# Refining a minibinder against an SRPBCC domain-containing protein

The target is an SRPBCC domain-containing protein from Pseudomonadota.

Target sequence: MSDQTDPDSEIRREGRREHTADHVADQAPSLTIRRRLRASAAQVWAAWTQPEQLMRWMQPLGNTCVHAEADVRVGGRFRVVMHAPDGEVHDVSGRYLEVVPEQKLAFTWAWHTTPQRESRVTVRLHAEGEATLLTLTHERFFDEAARNSHHQGWTSALDLLAARFG

Starting binder sequence: GAEELAKIVVYMMTFPPPALDNPERRERLAKFLLKRPDAARAAYERIKSMDPSEVPPKQKEEMLAFVKEVLEEIERQ

Backbone model:
């Protein structure tokens, strides 16, 4: 069992039983982050679906992204490997659940060291003139600390994404 | 700057596996902060402001104790 565990956060914590997916999903911590990006939905979509672009912005809080995979189809593999500033390796992967070009991307999310702690990311894109409203929802966290640490990571990564578009 | 470095350091101590749980990472982080007093001070204040939903209280105490030791050593220099 890995030491890579995402501890608790501020959203309502309710009883969890790892044996029942419905109970975990209904009561599990979640986060939502919104960004208005100065880019078209097509540009934002490319940034989320092309591995070479993922590697340019999936670098939260001093991490370096050294590998990305994006087989963007329902059932296809998603993977990102990051190195923390001290060399610790953070390797996350999942499968795409929904792929609606330029509108919605949903995928599962589990760290290599804790594959049983699967969460779900949904990215929704809404075109507004020349800009795009991005809404990221990450739900089914094991605990509040996991949600909190991911919120910090996503905030940093999404700021880098936004910076790519000026 | 110091605030950004403080965010990075705190993230390394909270995102699993926590840096302080590994002796080599702990030592490397101490050496890093010893050379950057403003970042160490900013990290201390950032950790102090974290509420229980952001970090378990025992872990917070551990993180504060660690940075306090670094700050005390900085003062001796």
């Amino acid at each position: 069992m890995s030491d890579q565990t995402d501890p608790d956060s501020e959203i309502r914590r309710e009883g969890r039983r790892e044996h029942t997916a419905d109970h975990v999903a209904d009561q599990a911590p979640s986060l939502t982050i919104r960004r208005r990006l100065r880019a078209s939905a097509a540009q934002v979509w490319a940034a989320w679906t092309q591995p070479e672009q993922l590697m340019r912005w999936m670098q939260p809080l001093g991490n370096t992204c050294v590998h990305a995979e994006a087989d963007v189809r329902v059932g296809g593999r998603f993977r990102v490997v990051m190195h923390a500033p001290d060399g610790e390796v953070h390797d996350v992967s999942g499968r795409y659940l929904e792929v609606v070009p330029e509108q919605k991307l949903a995928f599962t999310w589990a760290w290599h060291t804790t594959p049983q702690r699967e969460s779900r990311v949904t990215v929704r894109l809404h075109a507004e003139g020349e800009a795009t409203l991005l809404t990221l929802t990450h739900e089914r966290f094991f605990d509040e600390a996991a949600r909190n640490s991911h919120h910090q990571g996503w905030t940093s990564a999404l700021d880098l994404l936004a910076a790519r578009f000026g | 700057g110091a605030e950004e470095l403080a965010k990075i350091v705190v993230y390394m101590m909270t995102f699993p596996p926590p840096a302080l749980d590994n002796p080599e990472r702990r030592e490397r982080l101490a050496k890093f902060l010893l050379k950057r007093p403003d970042a160490a001070r900013a990290a201390y204040e950032r950790i102090k402001s974290m509420d229980p939903s952001e970090v378990p209280p025992k872990q917070k105490e551990e993180m504060l104790a660690f940075v306090k030791e670094v700050l005390e050593e900085i003062e001796r220099q």

Every structure and binding outcome described here is a computational prediction, not a measurement.

## K7L+I8W+P18S

The first binder mutant, K7L+I8W+P18S, is predicted to bind much more weakly than the starting design, which remains the baseline. In the binder's first helix, I8 rests against target L61 and G62, and K7 grazes L61; binder P18 has no consistent partner. The mutant cannot be placed reliably on the target. Tryptophan may be too bulky at position 8, but its effect is not isolated.

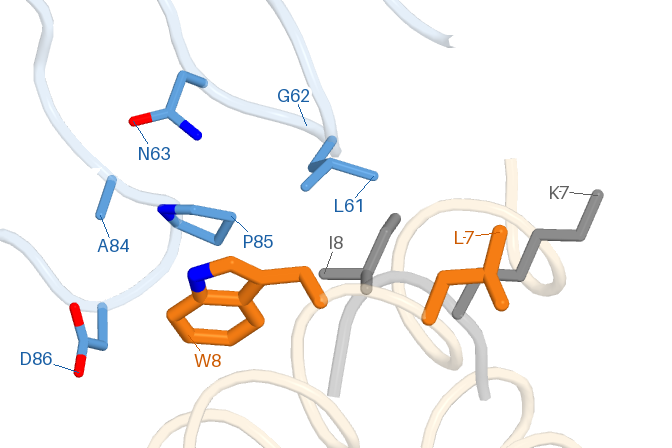
I8W and K7L, with old side chains in gray and new ones in orange, near target residues in blue, including L61, G62 and P85. Only one of the repeated predictions is pictured each time, with dashes for its possible hydrogen bonds; the text counts only contacts that most of the models share.

## M12Y

M12Y is far inferior by the score and is dropped. Binder M12, in the first helix, lies against target P85 and D86. Tyrosine keeps these partners, touches target L61, and hydrogen-bonds to its backbone and to target N63, but the binder sits differently. The rigid ring may force a less favorable arrangement than flexible methionine allows, despite the added bonds.

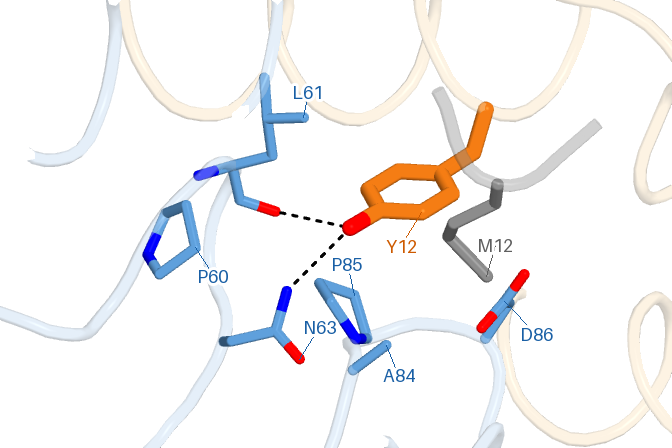
M12Y beside target L61, N63, P85 and D86.

## E4D+P17I+R25G

With E4D+P17I+R25G, predicted binding is much weaker, so the baseline stands. Binder E4 brushes target L61, loop residue P17 meets target E88, and R25 in the binder's second helix forms salt bridges with target D86 and E88. No dependable complex emerges for the mutant. Glycine removes that positive charge and may loosen the helix, though the other replacements could contribute.

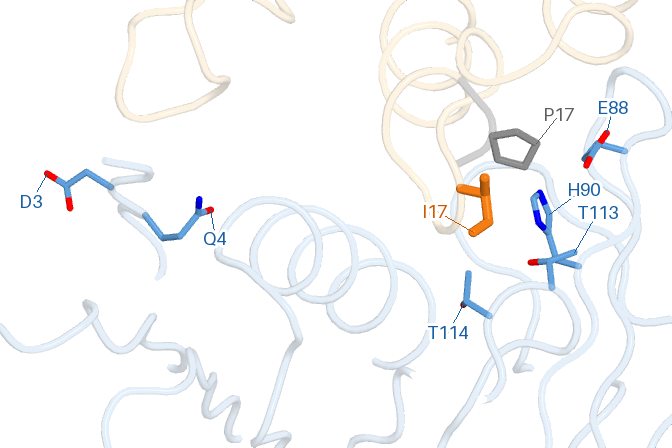
P17I near target E88, H90 and T113.

## Y11F+T14M+A19G+L29I

Y11F+T14M+A19G+L29I is predicted to bind more tightly and becomes the baseline. In the binder's first helix, F11 retains tyrosine's contacts with target L61, Q152 and G153, while M14 just reaches target S149 and Q152, where threonine had no stable contact. Binder I29 newly meets target D86, and loop position 19 remains without a partner.

The binder also shifts, bringing its P16 against target H90, its F32 against target P85, and its R28 into a salt bridge with target E88. This broader interface may explain the gain, but no single replacement can be credited.

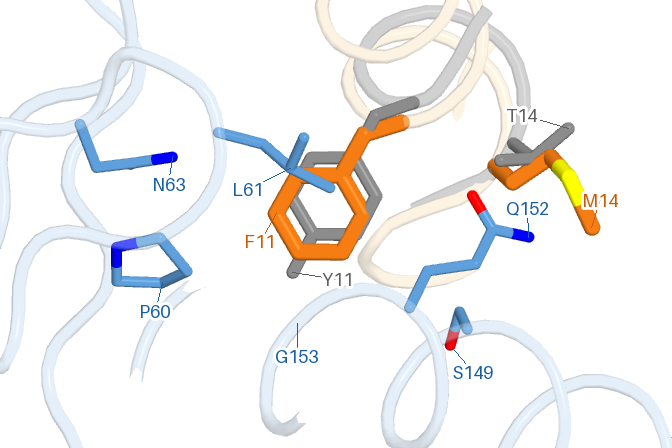
Y11F and T14M with target L61, S149, Q152 and G153.

## F15Y

The single replacement F15Y is far inferior by the score and is not kept. Binder F15, in the loop after the first helix, nestles among target H90, W111, S149 and H150. Tyrosine adds only a hydroxyl, yet the mutant's placement becomes uncertain. The site appears sensitive in this baseline, and the contacts do not reveal why.

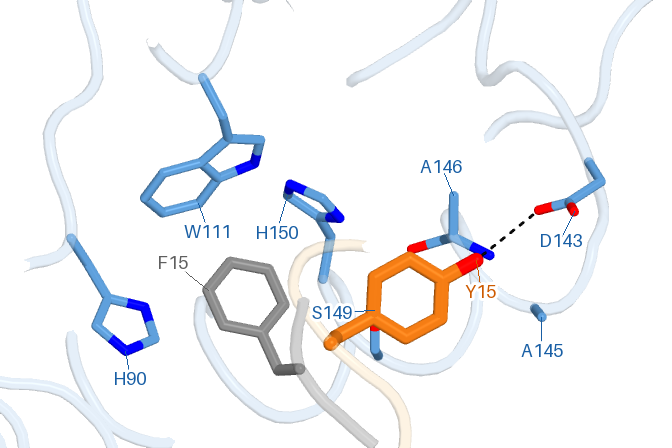
F15Y among target H90, W111, S149 and H150.

## F15N+S53A+V55G

Much weaker binding is predicted for F15N+S53A+V55G, which is set aside. Binder loop residues S53 and V55 only skim the target, both at N148, whereas binder F15 is well engaged. With no trustworthy model of the mutant complex, one plausible inference is that small, polar asparagine cannot replace a phenyl ring against the target's histidines and tryptophan.

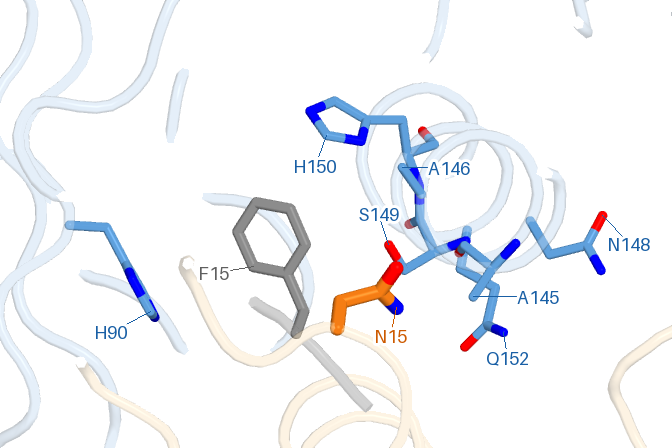
F15N, overlaid on the baseline's pose, near target H90, S149 and H150.

## I8M+F11Y+F15I+I29L

I8M+F11Y+F15I+I29L is far inferior by the score, leaving the baseline unchanged. It reverts binder positions 11 and 29, which touch target L61 and D86 respectively, and alters the side chains facing target G62 and W111. The mutant has no well-defined binding arrangement. Branched isoleucine may fit poorly in place of the ring at binder position 15, but the effects cannot be separated.

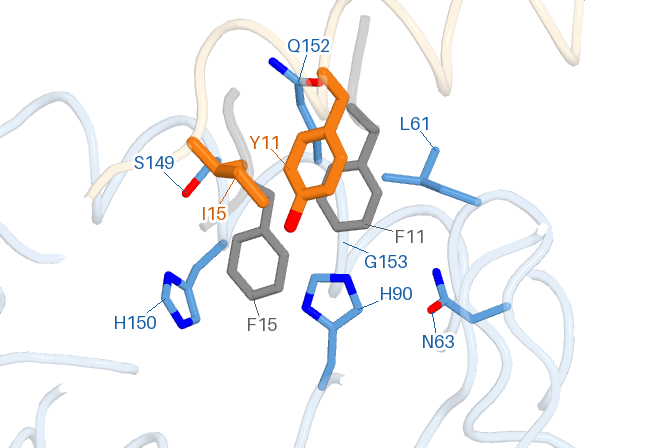
F11Y and F15I with target L61, H90, H150 and Q152.

## P56V

P56V is predicted to bind much more tightly and is carried into the baseline. Proline in this binder loop makes no lasting contact, while valine settles against E144 and A145 on a target helix. Its compact, nonpolar side chain probably suits the alanine methyl and the carbon stem of glutamate. Removing proline may also let the loop adjust.

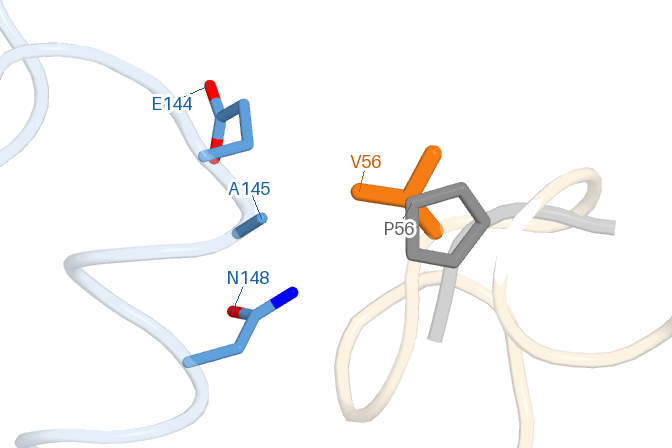
P56V beside target E144, A145 and N148.

## I8M

I8M leaves predicted binding essentially unchanged, and the baseline keeps isoleucine. Methionine preserves the contacts with target L61 and G62 and extends to target P85. This position evidently accepts another nonpolar side chain, but the extra contact brings no clear benefit.

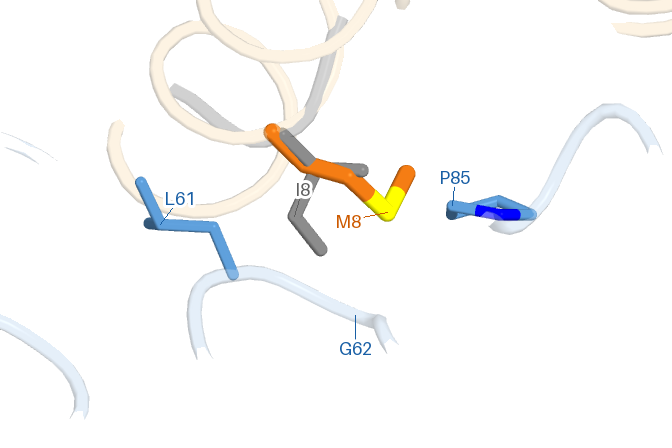
I8M with target L61, G62 and P85.

## R25H

By the score, R25H is inferior, so arginine stays. Binder R25 lies along target D86 and E88 and forms a salt bridge with D86; shorter, mostly neutral histidine touches only E88. Target D86 also loses its salt bridge with binder R28 and its contact with I29, while gaining one with F32. Binder F11 parts from target Q152. Poorer charge pairing probably accounts for much of the decline.

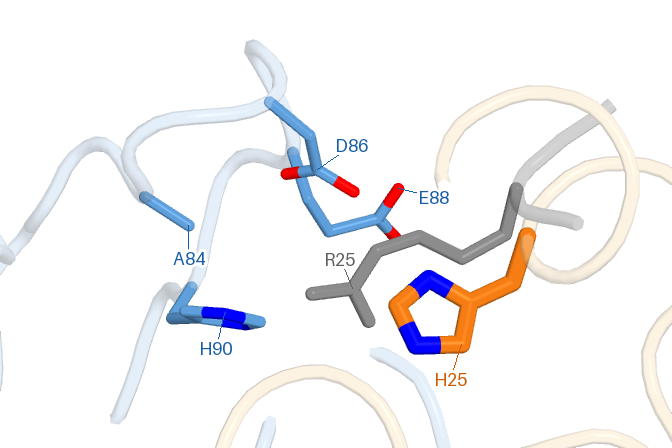
R25H near target D86 and E88.

## I8K+M14F+P16H+R25S

I8K+M14F+P16H+R25S is predicted to bind much more weakly and is discarded. Binder K8 still meets target L61 and G62, but places a charge by a nonpolar patch. Binder F14 keeps target S149 and Q152 while losing N148, and binder H16 leans on target W111, where proline grazed H90.

Binder S25 hydrogen-bonds to target E88, but the salt bridges to target D86 disappear, and the other losses seen with R25H recur. Charge pairing again seems to be part of the explanation.

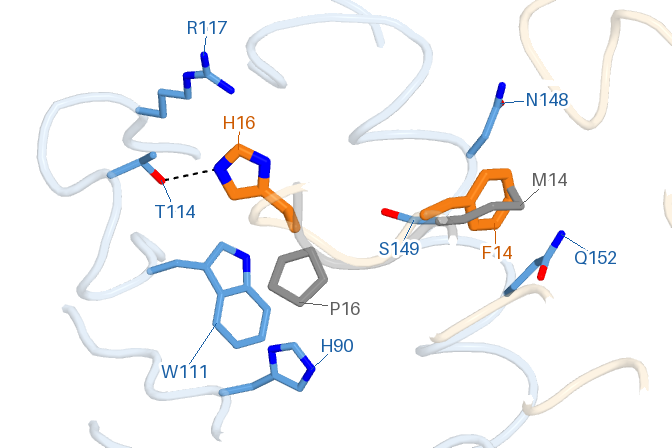
M14F and P16H with target H90, W111, S149 and Q152.

## F15L+P16S+R28V+P52S

The mutant F15L+P16S+R28V+P52S is far inferior by the score and goes no further. Both binder prolines touch the target only lightly. However, binder F15 sits against target W111, S149 and H150, and binder R28 pairs with target D86 and E88. Removing both ring and charge could explain why no convincing complex is modelled.

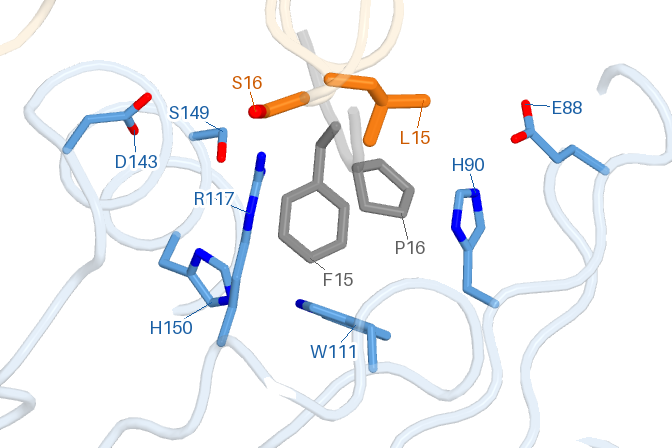
F15L and P16S near target H90, W111, S149 and H150.

## F15L+R25W+P52N

For F15L+R25W+P52N, the prediction is much weaker binding, and the baseline holds. Leucine removes the ring facing target W111, tryptophan removes a charge facing target D86, and asparagine replaces a proline that skims target N148. The mutant's position is unresolved, so the first two are only the likelier causes.

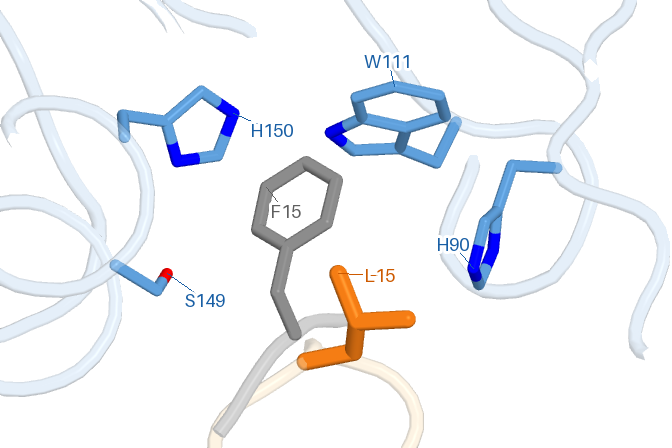
F15L, overlaid on the baseline's pose, with target H90, W111, S149 and H150.

## E4H

E4H is about level with the baseline by the score and is not adopted. Glutamate and histidine alike only brush target L61 from the start of the binder's first helix, suggesting that this peripheral side chain contributes little.

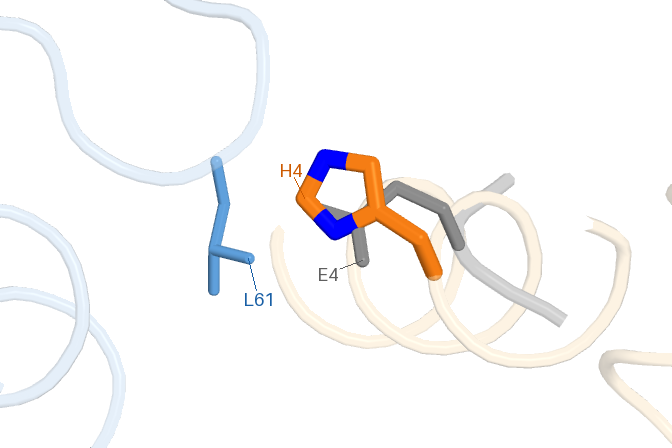
E4H beside target L61, with the baseline overlaid on the mutant's pose.

## F15Y+P17A+Q77R

Tighter binding is predicted for F15Y+P17A+Q77R, which becomes the baseline. Binder Y15 keeps phenylalanine's contacts with target W111, S149 and H150 and adds H90. Binder A17 gives up proline's faint touch on target T113, and the binder's terminal residue stays unengaged.

Nearby, binder M14 and P16 gain backbone hydrogen bonds to target S149, and P16 meets target W111. Packing is lost between binder M14 and target N148, and between binder R25 and target D86. Since F15Y alone fared badly, context matters: P17A may relax the loop around tyrosine, although Q77R and the intervening P56V also distinguish the two mutants.

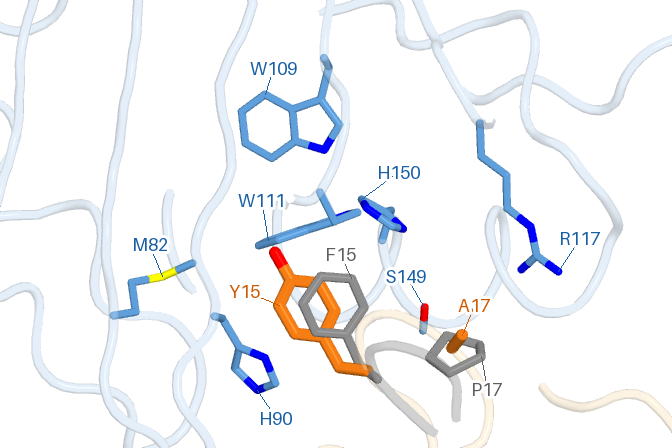
F15Y and P17A with target H90, W111, S149 and H150.

## F11A

F11A is predicted to bind more weakly, so phenylalanine is retained. Binder F11 spans target P60, L61, Q152 and G153, whereas alanine reaches only L61. Binder Y15 also loses target S149 and H150, and binder P16 loses target W111. New contacts from binder I8, M14 and A17 do not compensate, suggesting that the ring both fills space and steadies the neighboring loop.

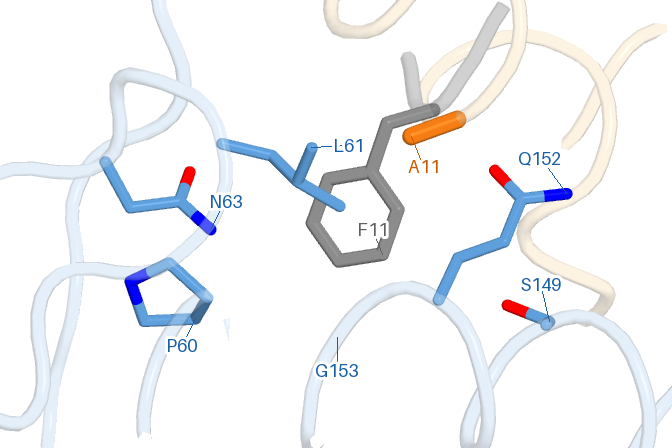
F11A with target P60, L61, Q152 and G153.

## The resulting design

The best design carries Y11F+T14M+F15Y+P17A+A19G+L29I+P56V+Q77R. It is predicted to bind much more tightly than the starting binder, and its interface is modelled with confidence.

Final binder sequence: GAEELAKIVVFMMMYPAPGLDNPERRERIAKFLLKRPDAARAAYERIKSMDPSEVVPKQKEEMLAFVKEVLEEIERR

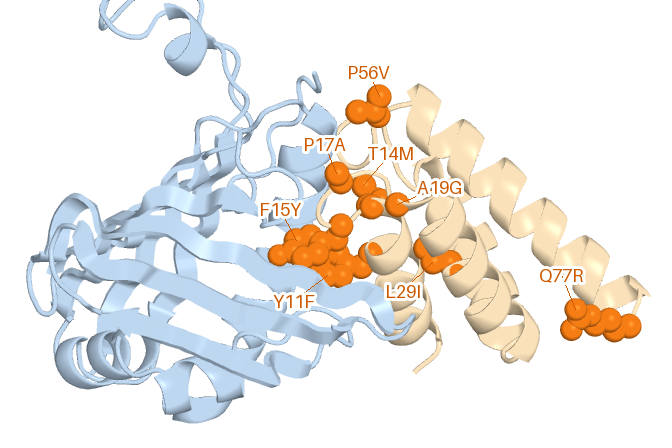
The whole final complex, with the target in pale blue, the binder in pale orange, and side chains that differ from the start as orange spheres.

## What this target wants from a binder

Along the binder's first helix, the predictions favor nonpolar side chains: isoleucine or methionine at 8 against target L61 and G62, an aromatic ring at 11 between target L61 and Q152, and methionine at 12 against target P85 and D86.

In the following loop, they favor an aromatic residue at binder position 15 against target H90, W111 and H150. Phenylalanine serves in several backgrounds, while tyrosine is favored only alongside other replacements, with backbone hydrogen bonds from binder M14 and P16 to target S149.

The target's acidic D86 and E88 are best matched by binder arginines at 25 and 28, with I29 and F32 packing nearby. Valine at binder position 56 extends the interface to target E144 and A145 and gives the clearest predicted gain from one replacement.

The predictions disfavor alanine at 11, tyrosine at 12 and loss of arginine at 25. Nonaromatic residues at 15, tryptophan or lysine at 8, and valine at 28 also look risky, though they appear only in combined mutants.